How do you cover an oily patch that has charged residues along its edge? That is the problem posed by this site on a carrier domain-containing protein, where leucine and methionine sit beside aspartate and glutamate on a helical surface. The binder is an 88-residue minibinder. All structures and binding effects described here are calculated, and it would take experiments to confirm them.

Target sequence: MKDKILGTVSEILGLDINENSIMEDIDKWDSLKTLQIIMALDEKNISIPLEKIAKVKSVKDLIIFAEEGE

Starting binder: SSSEFEERFRKRRRMRRMLRLLIKMLRHFLENGDEEIRDLALDQLKFIAENDPEYEDILEMLENAGDDIDAIREIVDILEEAKDKLAQ

This is the structural model for those sequences.
């Protein structure tokens, strides 16, 4: 799961990222990109709980929230 | 390589899925008062309305929606109709 999340975020942002990457440090990562990432993860059967979508601020958040949606 | 028709089909399917997500987000706001999820959904809708002539008509509604619950409900209804049209 973690590797799929990393690959998806990297693809959508067009950047190399790691599990410690945060939105605040990445100019290209805005709210529109967050929704694109969430949709791409859903296509890969990785669900982010609806109530957590607005709380995503980092790659770690995506990983933690995806595990909660399992 | 993909044809123009295949690309249009993929764009329609992606838009339908985006509208479905936005509807869920706005309904979540209507049920729970989560203003952050509302603002994310409205920001995405403003982007769509600014960049797609088919959705241009909702831009004025989006500019004034904010705390207006009835405006948000009307937006959800419009999105449901648009989503269903894309399935046809």
């Amino acid at each position: 799961m973690k590797d799929k999340i990393l690959g998806t975020v990297s693809e959508i942002l067009g950047l190399d990222i790691n599990e410690n990457s945060i939105m605040e440090d990445i100019d290209k990562w805005d709210s529109l990109k967050t929704l694109q990432i969430i949709m791409a993860l859903d296509e890969k059967n990785i669900s982010i709980p609806l109530e957590k979508i607005a709380k995503v601020k980092s790659v770690k958040d995506l990983i933690i929230f995806a595990e909660e949606g399992e | 390589s993909s044809s123009e028709f295949e690309e249009r089909f993929r764009k329609r399917r992606r838009m339908r899925r985006m509208l479905r997500l936005l509807i869920k987000m706005l309904r979540h706001f209507l049920e729970n008062g989560d203003e952050e999820i509302r603002d994310l959904a409205l920001d995405q809708l403003k982007f769509i309305a600014e960049n797609d002539p088919e959705y241009e008509d909702i831009l004025e509604m989006l500019e004034n929606a904010g705390d207006d619950i009835d405006a948000i409900r009307e937006i959800v209804d419009i999105l449901e109709e648009a989503k269903d049209k894309l399935a046809q």

The binder meets the target with its first two helices. On helix 1, R17 forms salt bridges with target D42 and E43, M18 lies against target M39, and M25 against target L35. Binder K24 and H28 both touch target L50, with H28 also reaching E51. On helix 2, I37 meets target L50, L40 covers target S31, I53 and A54, Q44 touches target L32 and L35, and F47 rests on target L32. Each round mutates the best design so far, called the template.

## Round 1: position 37

The mutation is I to Y at position 37, on helix 2. Predicted affinity rises, and this design becomes the template.

The isoleucine touches only target L50. The tyrosine lies against L50, E51 and A54 and hydrogen-bonds to the target backbone at L50, E51, I53 and A54. A ring tipped with a hydroxyl can both cover nonpolar surface and satisfy exposed backbone, which probably explains the gain.

Nearby, binder L21 picks up target L35, binder E36 meets target A54, and binder D43 hydrogen-bonds to target S31. In exchange, binder R17 loses its salt bridge to target E43, and binder L40 leaves target S31 and I53.

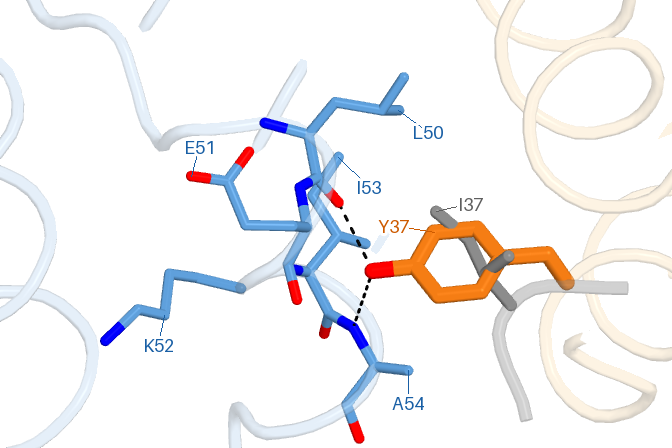
I to Y at position 37, with the old side chain in gray, the new one in orange and target L50 through A54 in blue. Dashes in these pictures mark polar contacts in a single prediction; the discussion ignores those that don't recur across predictions.

## Round 2: position 28

Changing H to S at position 28, on helix 1, makes predicted affinity fall sharply, so the histidine stays. Its ring rests on target L50 and E51, whereas serine only grazes L50. Binder R17 also loses contact with target M39. Serine seems too short to cover this part of the site.

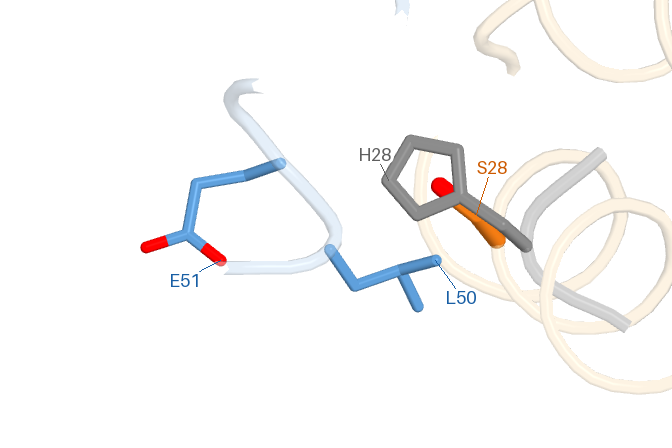
H to S at position 28, beside target L50 and E51.

## Round 3: positions 18, 25, 40 and 44

This round combines M to D at position 18, M to K at 25, L to F at 40 and Q to E at 44. It scores far below the template and is dropped.

In the template, binder M18 touches target M39, M25 and Q44 touch target L35, and L40 touches target A54. The variant cannot be placed reliably on the target. Putting charges against methionine and leucine is a plausible cause, though the bulkier ring at 40 may contribute.

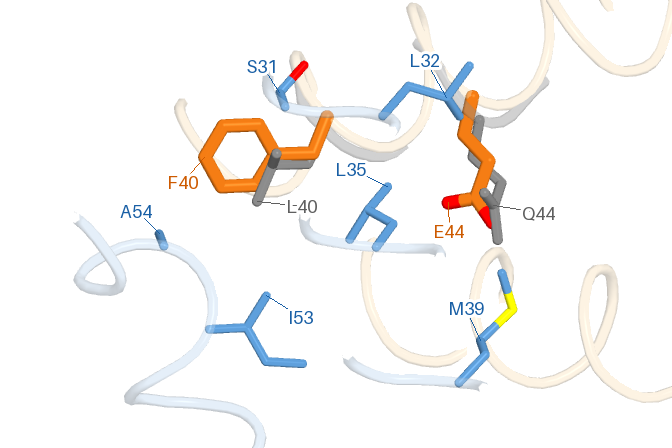
L to F at position 40 and Q to E at 44, laid onto the template's pose near target L35, M39 and A54.

## Round 4: positions 17, 20, 21 and 37

The mutations are R to P at position 17, R to K at 20, L to I at 21 and Y to F at 37. The calculation strongly disfavors them, and the template stands.

No dependable binding arrangement emerges. Both original arginines pair with target D42, and binder L21 covers target L35 and M39. Proline removes a charge and can distort a helix, while phenylalanine lacks the hydroxyl that Y37 offers the target backbone. Either could matter.

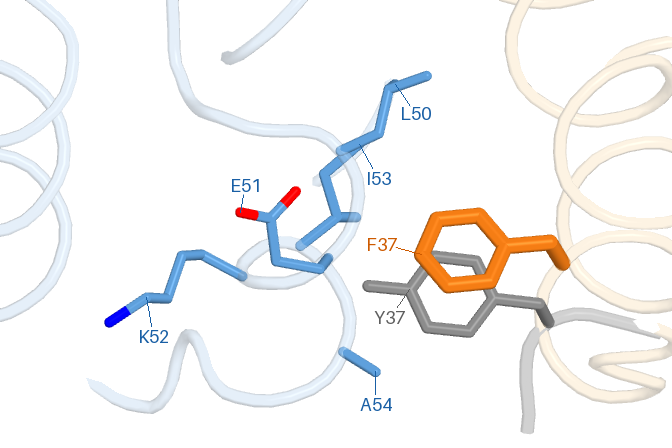
Y to F at position 37, beside target L50 through A54.

## Round 5: positions 17, 21, 24 and 37

Next come R to T at position 17, L to I at 21, K to F at 24 and Y to F at 37. The design ranks far worse and is set aside.

Its position on the target is uncertain, this time with no proline involved. Threonine cannot form the salt bridge to target D42, the hydroxyl at 37 is again missing, and a rigid ring replaces the lysine beside target L50. Their effects cannot be separated.

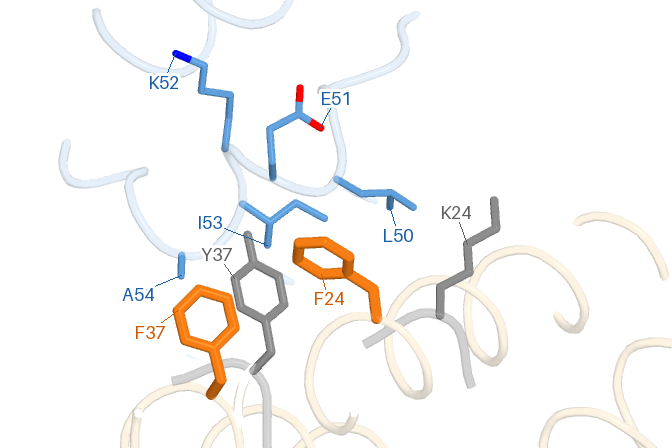
Y to F at position 37 and K to F at 24, with target L50 through A54.

## Round 6: positions 20, 24, 44 and 47

With R to A at position 20, K to G at 24, Q to K at 44 and F to Y at 47, the binder is predicted to bind much more weakly. None is kept.

The binder docks differently. Residue 44 moves from target L35 to M39 and a salt bridge with D42, and residue 47 from target L32 to E43. Binder A20 gives up the arginine's pairing with D42, and G24 loses target L50. The new salt bridge apparently cannot make up for the original fit.

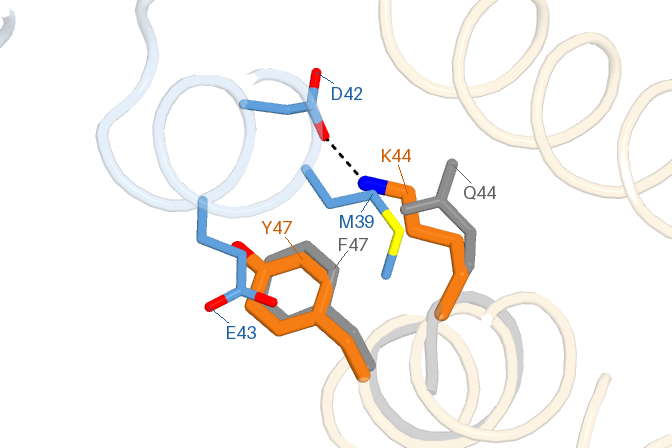
Q to K at position 44 and F to Y at 47 near target M39, D42 and E43, with the old binder laid onto the new pose.

## Round 7: position 64

Mutating N to E at position 64 leaves predicted affinity about the same, and the template is unchanged. Neither side chain at this helix 3 position makes lasting contact with the target, so the added charge probably has little to act on.

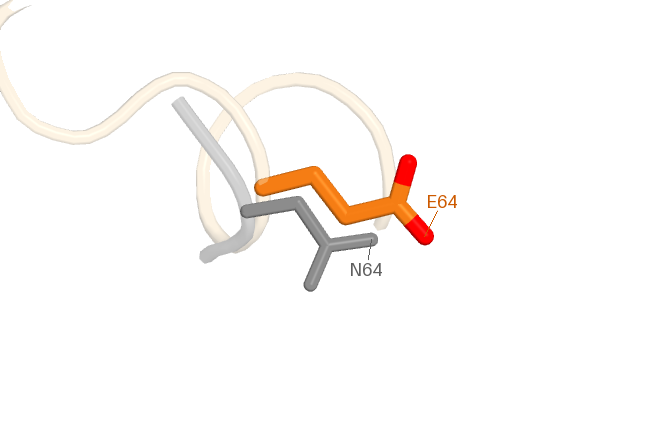
N to E at position 64, with no target residue close enough to draw.

## Round 8: positions 28, 36, 44 and 85

This round combines H to Y at position 28, E to A at 36, Q to L at 44 and K to E at 85. It scores above the template, and all four mutations carry forward.

Binder Y28 covers target L50 and E51, as histidine does. Binder A36 has less contact with target A54 than the glutamate it replaces. Binder L44 trades glutamine's contact with target L35 for light brushes with L32, L35 and M39, while binder L40 gains L35. Position 85, on helix 4, has no lasting target contact. A larger ring at 28 and a less polar helix 2 may suit this oily surface, but no mutation can claim the gain alone.

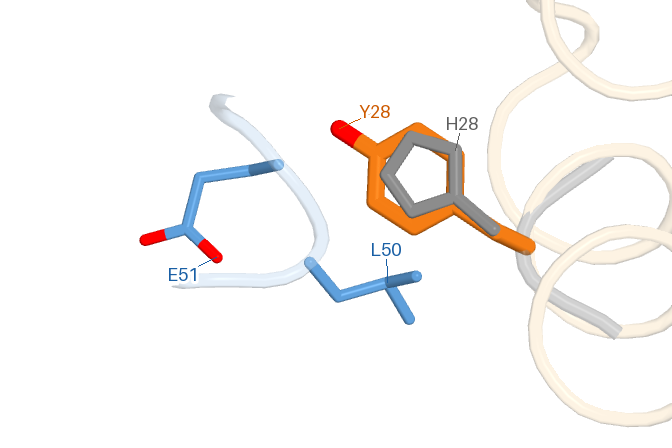
H to Y at position 28, beside target L50 and E51.

## Round 9: positions 28, 36, 37 and 43

The mutations are Y to G at position 28, A to S at 36, Y to Q at 37 and D to S at 43. Predicted affinity falls steeply, and they are discarded.

The variant finds no convincing placement. It removes both rings that cover target L50 and E51 and alters the hydrogen-bond partner of target S31. Given round 2, the missing rings are the likelier cause.

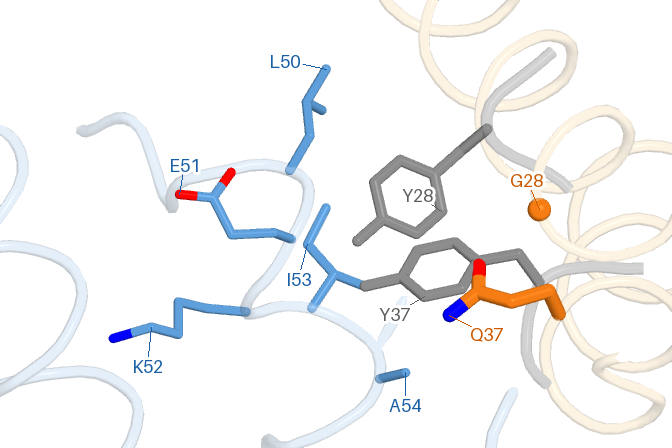
Y to Q at position 37 and Y to G at 28, with target L50 through A54.

## Round 10: positions 17, 18, 21 and 37

Here R to Y at position 17 joins M to R at 18, L to M at 21 and Y to W at 37. The result ranks far below the template, which stays.

Binder R17, M18 and L21 all touch target M39 in the template, so its surroundings change at once, and the charge that pairs with target D42 is replaced. The tyrosine's backbone bonds go too. With no trustworthy model of the complex, these remain suspects only.

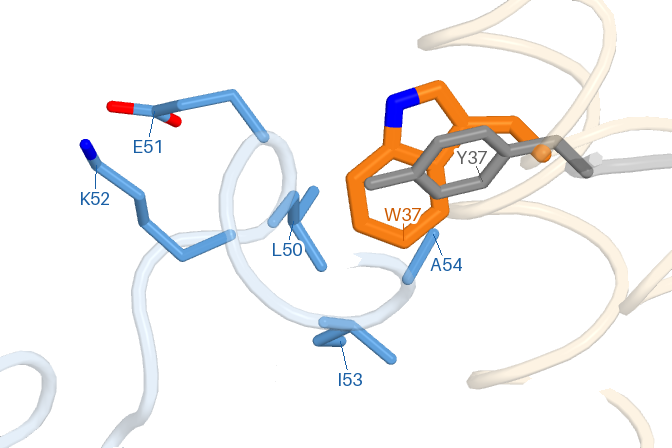
Y to W at position 37, near target L50 through A54.

## Round 11: positions 20, 28, 43 and 44

A design with R to Y at position 20, Y to R at 28, D to Q at 43 and L to V at 44 is heavily disfavored by the calculation and goes no further.

Binder R20 and L44 make only glancing contacts in the template, while Y28 covers target L50 and E51, and D43 bonds to target S31. An arginine near E51 might seem attractive, but no reliable complex forms to show such a pairing. The contacts do not single out a cause.

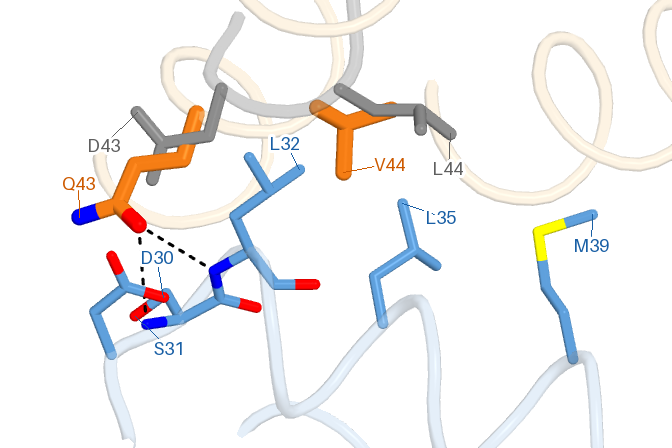
D to Q at position 43 and L to V at 44, near target S31, L32, L35 and M39.

## Round 12: position 47

Swapping F to N at position 47 scores about level with the template, which keeps its phenylalanine. Both side chains rest against target L32. Since a smaller, polar residue serves about as well, this helix 2 contact does not appear to need a ring.

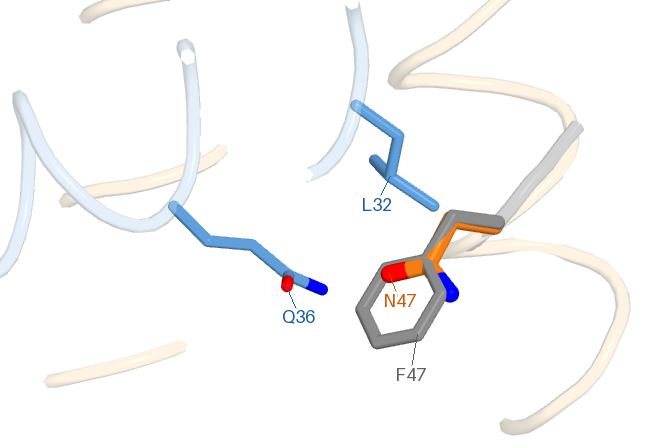
F to N at position 47, beside target L32 and Q36.

## Round 13: positions 21, 28, 37 and 44

The mutations are L to K at position 21, Y to D at 28, Y to N at 37 and L to I at 44. Predicted binding is much weaker, and the template holds.

Where the variant sits is unresolved. In the template's arrangement, lysine would face nonpolar target L35 and M39, aspartate would approach the like charge of target E51, and asparagine might fall short of the backbone that Y37 reaches. Any of these could hurt.

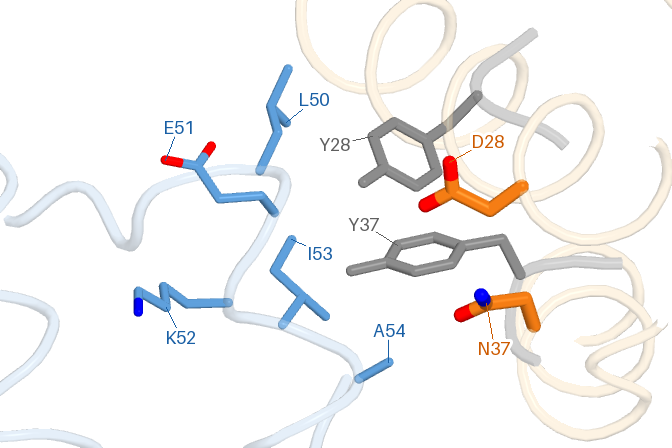
Y to N at position 37 and Y to D at 28, with target L50 through A54.

## Round 14: positions 13, 28, 37 and 44

This round brings R to E at position 13, Y to E at 28, Y to W at 37 and L to R at 44. It ranks far worse and is not adopted.

The binder shifts to another arrangement. Residue 13 loses its salt bridge to target E43, residue 28 leaves target L50 and E51, and W37 lands on target S31, L32 and L35. Binder R44 now touches target M39 and pairs with E43. Repulsion between the new glutamates and the target's acids may help drive the move.

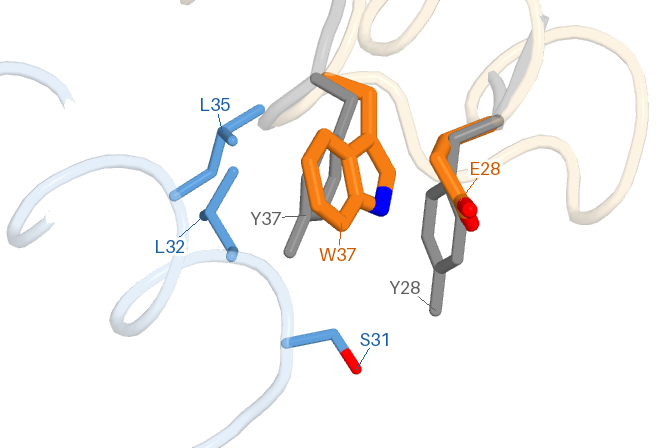
Y to W at position 37 and Y to E at 28, with target S31, L32 and L35 and the old binder laid onto the new pose.

## Round 15: position 37

On its own, Y to W at position 37 sends predicted affinity far down, so tyrosine stays.

Tryptophan still touches target L50 and E51, but the backbone hydrogen bonds and the contact with A54 vanish. Binder L21 and M25 also lose target L35, and binder L40 loses target A54. An aromatic ring is evidently not enough: tyrosine's shape and hydroxyl seem to help seat the wider interface.

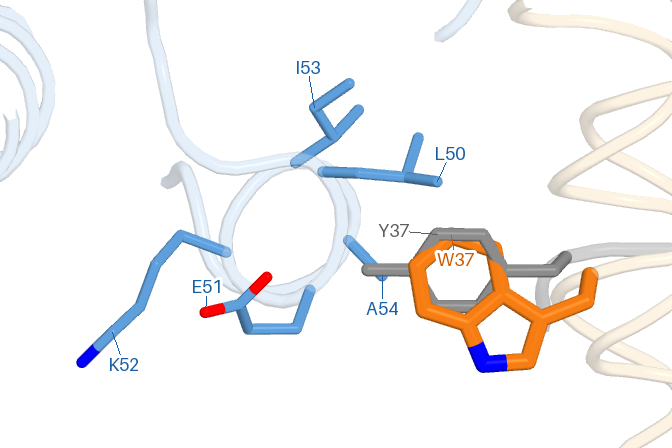
Y to W at position 37, beside target L50 through A54.

## Round 16: position 24

With K to F at position 24, the design scores far below the template, and lysine is retained.

Either residue touches target L50, but with phenylalanine present, binder Y28 and Y37 both lose that contact. A new hydrogen bond from Y37 to the backbone of target I53 does not compensate. Phenylalanine beside leucine looks like a natural match, yet here it probably crowds out the tyrosines.

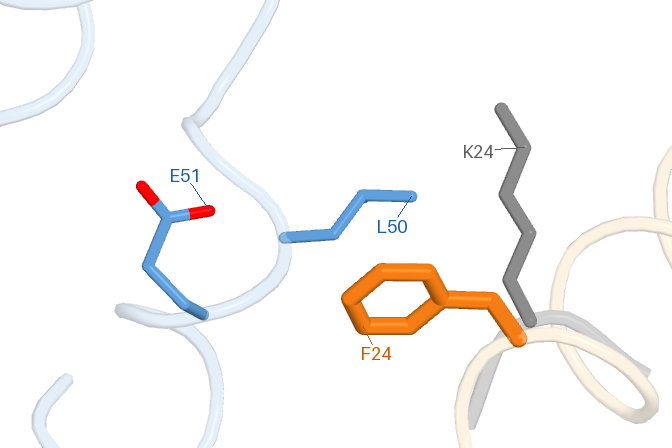
K to F at position 24, beside target L50 and E51.

## Round 17: positions 2, 18, 28 and 43

The mutations are S to L at position 2, M to P at 18, Y to H at 28 and D to A at 43. Predicted affinity hardly moves, and the template is kept.

Position 2 stays clear of the target, binder P18 still touches target M39, and H28 still covers target L50 and E51. Binder A43 loses the hydrogen bond to target S31 and just brushes L32, while binder R17 adds contact with target D42. Unless these effects offset each other, histidine serves at 28 and the S31 bond is dispensable.

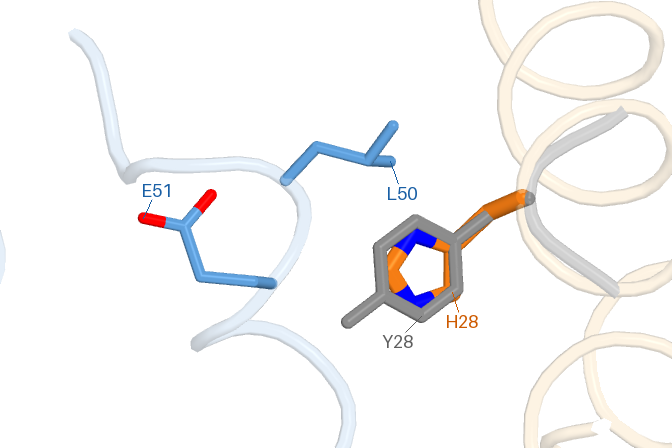
Y to H at position 28, beside target L50 and E51.

## What this target wants

The best design is the one from round 8, predicted to bind far more tightly than the start. It carries I to Y at position 37, H to Y at 28, E to A at 36, Q to L at 44 and K to E at 85, and its interface is modelled with confidence.

Final binder: SSSEFEERFRKRRRMRRMLRLLIKMLRYFLENGDEAYRDLALDLLKFIAENDPEYEDILEMLENAGDDIDAIREIVDILEEAKDELAQ

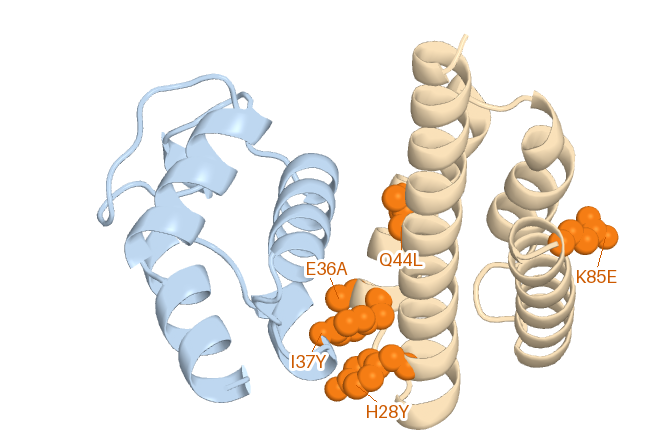
The final complex, with the target in pale blue, the binder in pale orange and side chains that differ from the start as orange spheres.

The predictions most clearly favor a close fit around target L50 through A54. That means tyrosine at binder position 37 to bond with the backbone, a tyrosine or histidine ring at 28, and a flexible lysine at 24 that leaves them room. They also appear to favor nonpolar binder residues at 18, 21, 25, 40 and perhaps 44 over target L35 and M39, and arginines at 13 and 17 facing target E43 and D42, although these positions change only in combinations. Binder positions 47 and 64, and probably 43, are more forgiving.

The calculations disfavor tryptophan at 37, serine at 28 and phenylalanine at 24. Less directly, they argue against putting charges on the target's oily patch or acids opposite its acidic edge.